A nanobody against GrpE from Eubacteriales: successive changes at the interface

The target was GrpE, the bacterial nucleotide exchange factor that works with the chaperone DnaK. The binder was a nanobody. Both its structures and its effects on binding were computed from models, and nothing here has been tested at the bench. Residues are numbered sequentially along each chain, not by an antibody scheme.

Target sequence: MENEKKDIDNLQDDVAVSEEIDKNVNLEQESCSDKEVLESESDGICSNDDENSQNEESEPALRIGLLEKTIKDKEDAYLRLNAEYSNYRRRTSEEKLTIGLFANEKIMSELIPIIDNMERALSSFDEKESSMYQGVDLVYKQLIDVLAKQGLEEIYPKMGDDFDHNFHMAVLQEPSEEFEAGKVTMVLQRGYKLGKKVLRAAMVKVSS

Starting binder: EVQLVESGGGLVQAGGSLRLSCVASGIKKFDGMQAWYRQPPGNERDWVATIDDERTWFADSVKGRFTVSRDNAKNTLYLQMNSLEPEDTATYYCWDFQSQIWGQGTLVTVSS

Backbone model:
Amino acid sequence: MENEKKDIDNLQDDVAVSEEIDKNVNLEQESCSDKEVLESESDGICSNDDENSQNEESEPALRIGLLEKTIKDKEDAYLRLNAEYSNYRRRTSEEKLTIGLFANEKIMSELIPIIDNMERALSSFDEKESSMYQGVDLVYKQLIDVLAKQGLEEIYPKMGDDFDHNFHMAVLQEPSEEFEAGKVTMVLQRGYKLGKKVLRAAMVKVSS
Amino acid sequence: EVQLVESGGGLVQAGGSLRLSCVASGIKKFDGMQAWYRQPPGNERDWVATIDDERTWFADSVKGRFTVSRDNAKNTLYLQMNSLEPEDTATYYCWDFQSQIWGQGTLVTVSS
């Protein structure tokens, strides 16, 4: 018996996942000292009704205390369950975002060489005022914007920035008269990252 | 599919030499730029040497001791390591710029 609790869960809305409802436990009325459970009740010899030489207020007060402790224990369990559920929902939402980024990872990685080729094609135009250049440049910029809204970010250090093993990959080192050792002197190829994941490090020359 | 497989690693005494090989499959030949990297135990992967169609480049720590070459008839990249020191102990990886693919690595241990 006892269970209703609603939980009823929620119903609402597009985001509600759980929703909710039931149970109780009037376990009542624990019968009779129990020992006279079935037969005594049938006999009517059970004298649970009246032999109150004891303090009747004492027995109800003790039972009320037990029930109050039970209510407190259930309230504490409910609060703990809510906290666990809230933590679960938060963790699951973070995991869903991560899964979404990973689902796009392969497509984004395959698009990177195509982006490189579009950049190379744009740099080969002689006239940057032609309608063909401007048309292709617009499409390129729209593509980059769409990918950026899905989390793609470029890695393109400036000359003189420190080399960073997390985002850059040295492909060669040469002495430089302009920069100290350990600086990026040229970017050979742009890098890209998706969220926290580096899809391609920026390929750089590093001063030695 | 392109795969790179390194070999030639092993145990060698300080002052000794090893030659590593990286064999490519799934492409017609190595062209453009390839590189060797190494990852010492417990550390990050470090650049060692690079070769392209015209030149070679080396990290300062290995200049004069290591050389890099290619044999396009065998689709193989080589790293010749001489005068090895215990600090050269690492897993060595080859890398191909065009395909962006790494090999699986070959372990080199230099004992003192």

In its modelled pose, the starting binder lay against target strands, centred on the stretch from M169 to E174. Three framework residues helped to hold it there. Y37 packed on the target's M169 and hydrogen-bonded to the backbone of A170, W47 covered A170 to Q173 and hydrogen-bonded to the backbone of V171, and W102 rested on M169. From CDR2, T50 also hydrogen-bonded to the backbone of V171, while R55 and W57 both engaged E174. CDR3 supplied W95, F97 and Q100, which faced M203, Q189 and R200 among others. Each mutant below was compared with the incumbent, meaning the best design at that point.

1. The first mutant was K28T/M33I, both in CDR1. K28 had no steady contact with the target, while M33 packed on the target's V171. Introducing K28T/M33I into the binder was predicted to increase its affinity for the target, and the mutant became the incumbent. T28 still made no steady contact, and I33 only grazed V171. Elsewhere, T50 shifted its packing from V171 to L172, and F97 gained contact with L188. The contacts do not clearly explain the gain, and the two replacements were not separated.

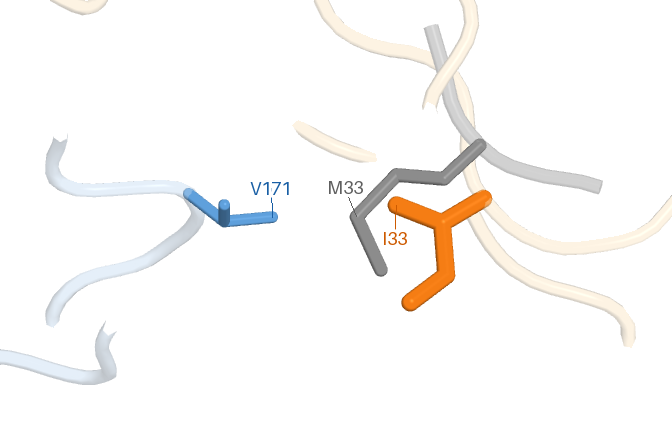
M33I beside the target's V171, with the old side chain in gray, the new one in orange and the target residue in blue. In every panel, a dashed line is a polar contact in that particular model; the discussion ignores those that don't recur across predictions.

2. T50W/W57S/F97I/Q100D changed four positions in CDR2 and CDR3. T50 hydrogen-bonded to the backbone of V171 and packed on L172. W57 packed on L172 and E174 and hydrogen-bonded to E174. F97 touched L188, Q189 and M203, and Q100 hydrogen-bonded to Q189. Predicted affinity for the T50W/W57S/F97I/Q100D variant went down by a large margin, so the incumbent stayed. The model gave no trustworthy placement for the mutant. Losing the broad aromatic surface of W57 may have contributed, but four simultaneous changes cannot be untangled.

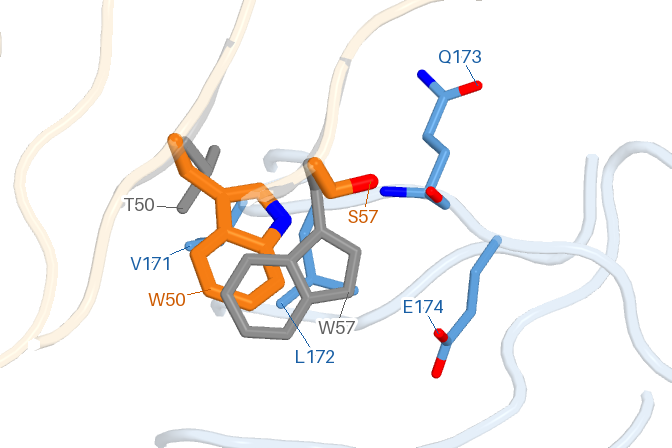
T50W and W57S, laid onto the earlier design's pose, near the target's V171, L172, Q173 and E174.

3. T50I/R55T/F97S/Q100E again spanned CDR2 and CDR3. T50 and Q100 had the hydrogen bonds just described, F97 had its packing on L188, Q189 and M203, and R55 formed a salt bridge with the target's E174. In summary, for T50I/R55T/F97S/Q100E and binding to the target, the predicted direction was sharply downward, and the incumbent was kept. No dependable pose emerged. Serine offers far less nonpolar surface than phenylalanine, which is one plausible contributor among four.

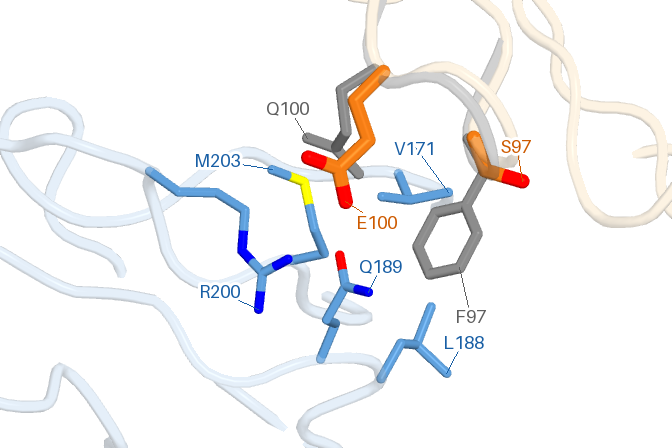
Q100E and F97S, laid onto the earlier design's pose, near the target's V171, L188, Q189, R200 and M203.

4. T50L was a single replacement in CDR2, at the threonine that hydrogen-bonded to the backbone of V171 and packed on L172. Once T50L was introduced, the interaction between this binder and the target was expected to weaken greatly, and the incumbent held. The modelled complex lost its definition. Leucine cannot form a side-chain hydrogen bond and is bulkier than threonine, and either difference could account for the result.

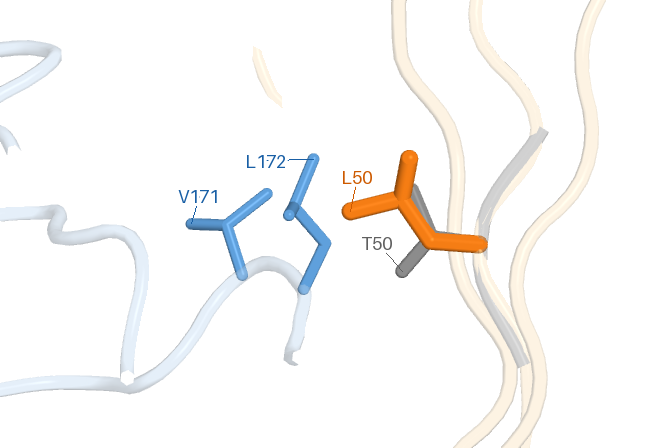
T50L, laid onto the earlier design's pose, near the target's V171 and L172.

5. R55K/Q100V paired a CDR2 change with one in CDR3. R55 held the salt bridge with E174, and Q100 the hydrogen bond to Q189. Introducing R55K/Q100V into the binder was predicted to decrease its affinity for the target severely, so it was not carried forward. Neither new residue could be placed with confidence. Lysine keeps the positive charge, whereas valine cannot hydrogen-bond through its side chain, so the CDR3 change looked the likelier cause, though this pair alone could not prove it.

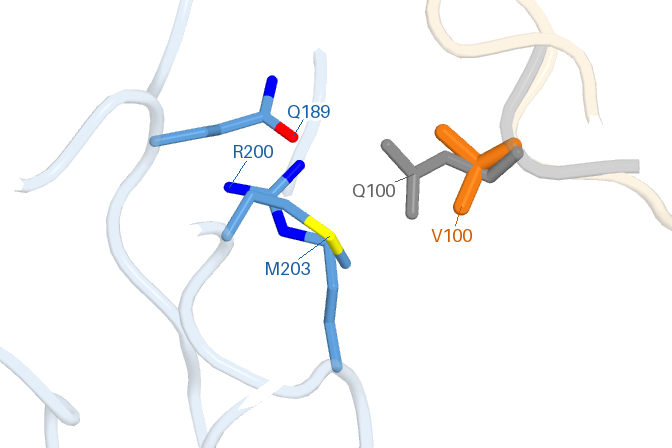
Q100V, laid onto the earlier design's pose, near the target's Q189, R200 and M203.

6. T50A trimmed the same CDR2 threonine, with its hydrogen bond to the backbone of V171 and its packing on L172. Predicted affinity for the T50A variant went down, again by a wide margin, and the incumbent remained in place. No reliable pose survived. Alanine adds no bulk but lacks the hydroxyl, which suggests that the hydrogen bond itself mattered.

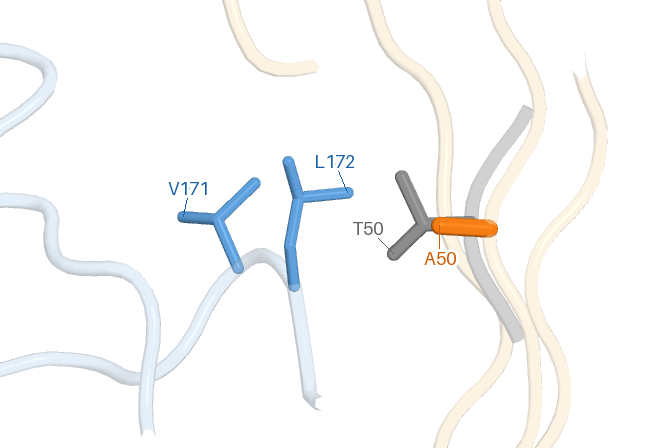
T50A near the target's V171 and L172.

7. W57M replaced the CDR2 tryptophan that packed on L172 and E174 and hydrogen-bonded to E174. In summary, for W57M and binding to the target, the predicted direction was strongly downward, and the incumbent was unchanged. The model could not settle the mutant on the surface. Methionine is nonpolar but has no aromatic ring and no hydrogen-bonding group to match tryptophan's, so the loss of either may be responsible.

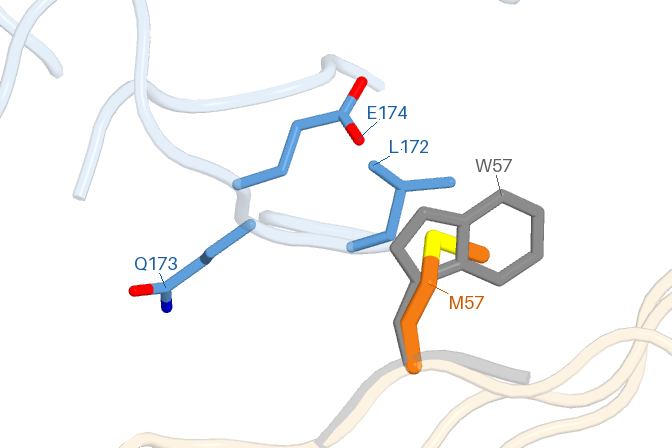
W57M, laid onto the earlier design's pose, near the target's L172, Q173 and E174.

8. I33F enlarged the CDR1 residue that only grazed V171. Once I33F was introduced, the interaction between this binder and the target was computed to weaken drastically, and I33 was retained. The mutant had no well-defined pose. The larger, rigid aromatic ring probably crowded a spot that had accepted the flexible methionine and the smaller isoleucine.

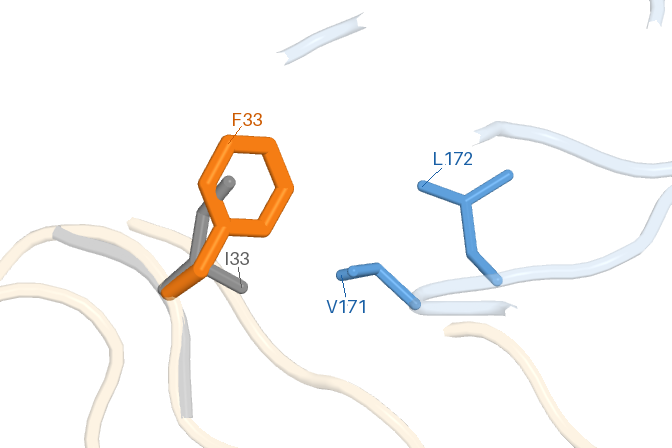
I33F, laid onto the earlier design's pose, near the target's V171 and L172.

9. R55K stood alone this time, at the CDR2 arginine that formed the salt bridge with E174. Introducing R55K into the binder left its predicted affinity for the target essentially unchanged, and the incumbent was kept. K55 made no steady contact with the target, so the modelled salt bridge appeared to add little. The result also pointed to Q100V as the damaging part of the earlier R55K/Q100V pair.

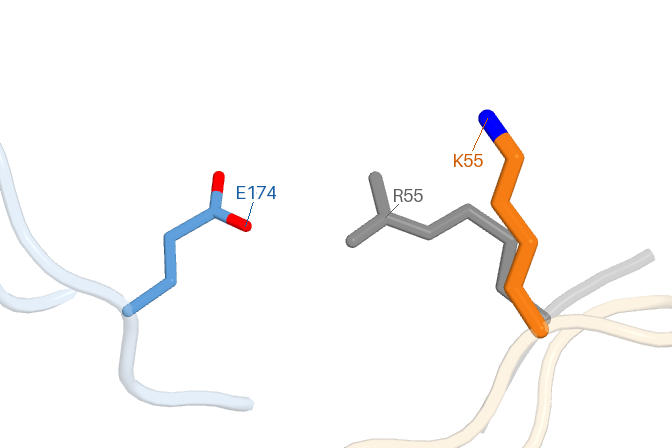
R55K near the target's E174.

10. W57Y/Q100S changed one residue in CDR2 and one in CDR3. W57 packed on L172 and E174 and hydrogen-bonded to E174, while Q100 hydrogen-bonded to Q189. Predicted affinity for the W57Y/Q100S variant went down steeply, and the incumbent stood. No confident placement was found. The contacts do not explain why, since tyrosine is still aromatic and serine can still hydrogen-bond.

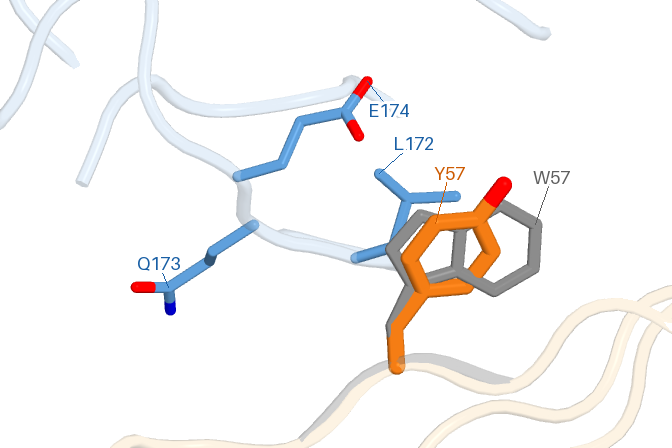
W57Y, laid onto the earlier design's pose, near the target's L172, Q173 and E174.

11. D52E/R55K/W57Y/Q100S placed that pair alongside two more CDR2 changes. D52 had no steady contact, R55 had its salt bridge with E174, and W57 and Q100 had the contacts given above. In summary, for D52E/R55K/W57Y/Q100S and binding to the target, the predicted direction was upward, and the mutant became the incumbent. E52 formed a salt bridge with the target's K205, Y57 still packed on L172 and E174, and S100 kept a hydrogen bond to Q189. K55 touched nothing steadily. T50 regained packing on V171, W102 reached M203, and the backbone of Q98 hydrogen-bonded to R120. In exchange, W95 lost M169, and F97 lost Q189 and M203. The new pairing of opposite charges may have helped, but D52E was never isolated.

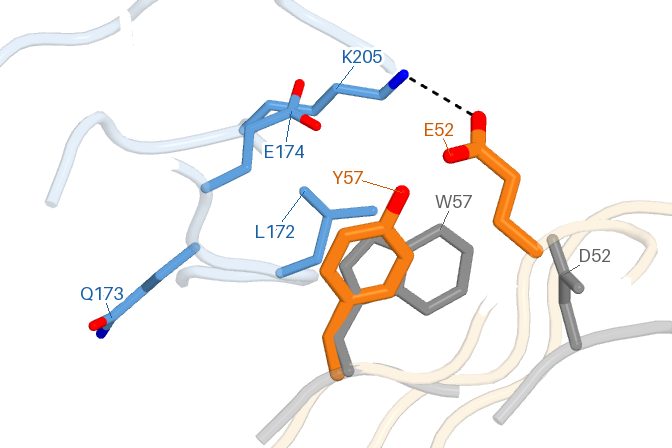
W57Y and D52E near the target's L172, Q173, E174 and K205.

12. Y57F removed only the hydroxyl from the CDR2 tyrosine, which packed on L172 and E174. Once Y57F was introduced, the interaction between this binder and the target was predicted to persist at about the same strength, so the incumbent kept its tyrosine. F57 packed on the same two residues, which suggests that the aromatic ring counted for more here than the hydroxyl.

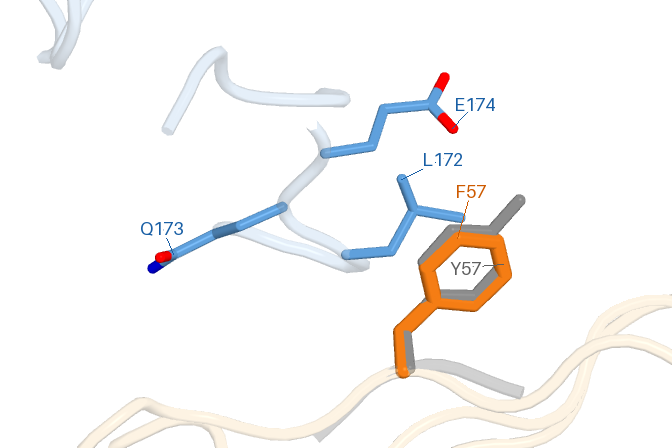
Y57F near the target's L172, Q173 and E174.

13. W95E altered the CDR3 tryptophan that packed on the target's V171 and M203. Introducing W95E into the binder was predicted to decrease its affinity for the target substantially, and W95 was retained. The model offered no convincing pose. A charged side chain in place of a large aromatic one is a poor match for two nonpolar neighbours, which probably explains the loss.

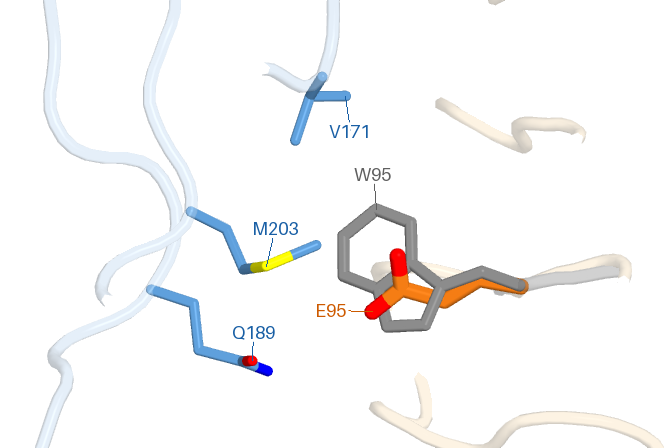
W95E, laid onto the earlier design's pose, near the target's V171, Q189 and M203.

14. F97L changed the CDR3 phenylalanine that packed on the target's L188. Predicted affinity for the F97L variant went up, and it became the incumbent. L97 packed on both L188 and Q189, and its backbone hydrogen-bonded to Q189, although W102 lost its contact with M203. Leucine stays nonpolar without the aromatic ring, and probably fitted this edge more closely.

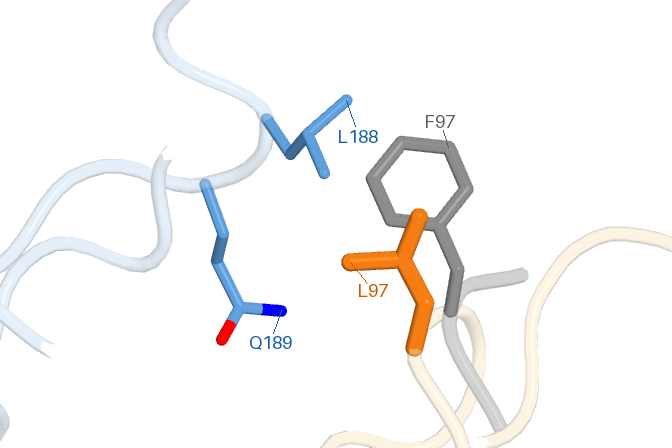
F97L near the target's L188 and Q189.

15. T50W put tryptophan alone at the CDR2 threonine, which hydrogen-bonded to the backbone of V171 and packed on V171 and L172. In summary, for T50W and binding to the target, the predicted direction was steeply downward, and the incumbent did not change. The pose became unreliable. Tryptophan is much larger than threonine, so crowding is the likeliest reason.

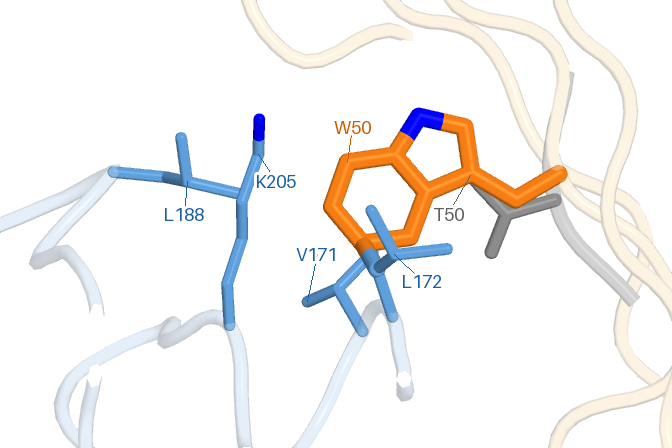
T50W near the target's V171, L172, L188 and K205.

16. T50N placed a polar amide at that same threonine, with the same contacts at stake. Once T50N was introduced, the interaction between this binder and the target was expected to weaken heavily, and T50 stayed. The binder settled in a different pose, where N50 hydrogen-bonded to the target's S93 and packed on the target's own L97. Hydrogen-bonding ability alone was evidently not enough in the model; asparagine's different size and shape may have mattered.

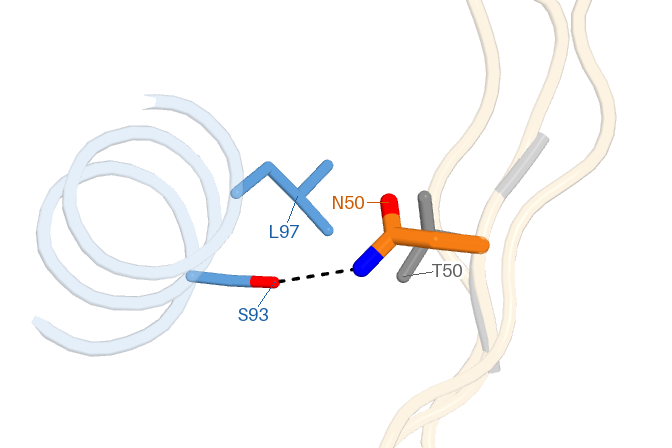
T50N near the target's S93 and L97, with the old binder laid onto the new pose.

17. T50G/Y57V/L97E/S100R changed two CDR2 and two CDR3 positions. T50 had its hydrogen bond and packing at V171 and L172, Y57 packed on L172, L97 packed on L188 and Q189 with a backbone hydrogen bond to Q189, and S100 hydrogen-bonded to Q189. Introducing T50G/Y57V/L97E/S100R into the binder was predicted to decrease its affinity for the target profoundly, leaving the incumbent in place. No firm pose resulted. Glycine lacks the threonine hydroxyl and valine lacks an aromatic ring, but the shares of the four replacements cannot be separated.

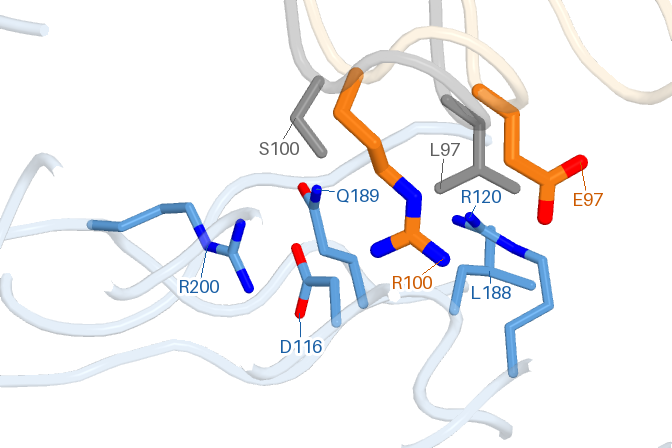
S100R and L97E near the target's D116, R120, L188, Q189 and R200.

The best design overall was therefore the F97L mutant, which also carried K28T, M33I, D52E, R55K, W57Y and Q100S. Its predicted affinity was far better than that of the starting binder.

Final binder: EVQLVESGGGLVQAGGSLRLSCVASGITKFDGIQAWYRQPPGNERDWVATIEDEKTYFADSVKGRFTVSRDNAKNTLYLQMNSLEPEDTATYYCWDLQSSIWGQGTLVTVSS

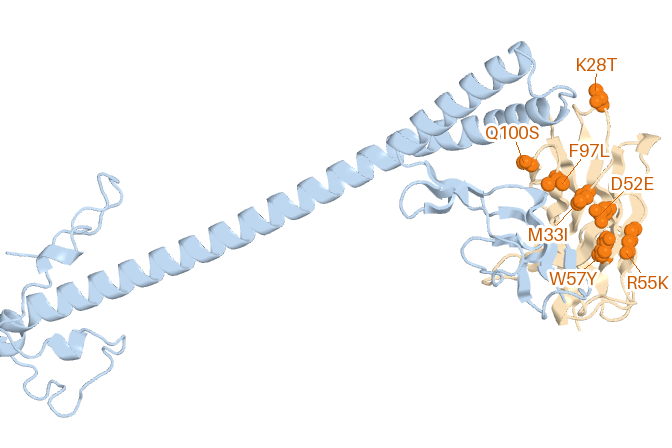
The whole final complex, with the target in pale blue, the binder in pale orange and the side chains that differ from the start as orange spheres.

What this target wants, as far as the predictions show, is a binder that lies along M169 to Q173 and reaches across to L188, Q189, M203 and K205. They favor threonine at position 50: every replacement tried there went with a large loss, and leucine, alanine, tryptophan and asparagine each did so alone. A small side chain with a hydroxyl appears to suit the backbone of V171. Position 57 favors an aromatic residue over L172. Tyrosine and phenylalanine served equally well in the later design, but tyrosine failed with Q100S in the earlier one, so context matters. Position 95 favors tryptophan against V171 and M203, and glutamate should be avoided.

Position 97 favors leucine beside L188 and Q189; isoleucine, serine and glutamate were tried only in failing combinations. At position 33, isoleucine is preferred to phenylalanine, though its advantage over methionine was seen only together with K28T. Position 100 favors a small polar residue that can hydrogen-bond to Q189, and valine is best avoided. Glutamate at 52, facing K205, is promising but unproven by itself, while position 55 tolerates lysine. Y37, W47 and W102 were never varied, yet they contact the target throughout the final model, so the safer course is to keep them.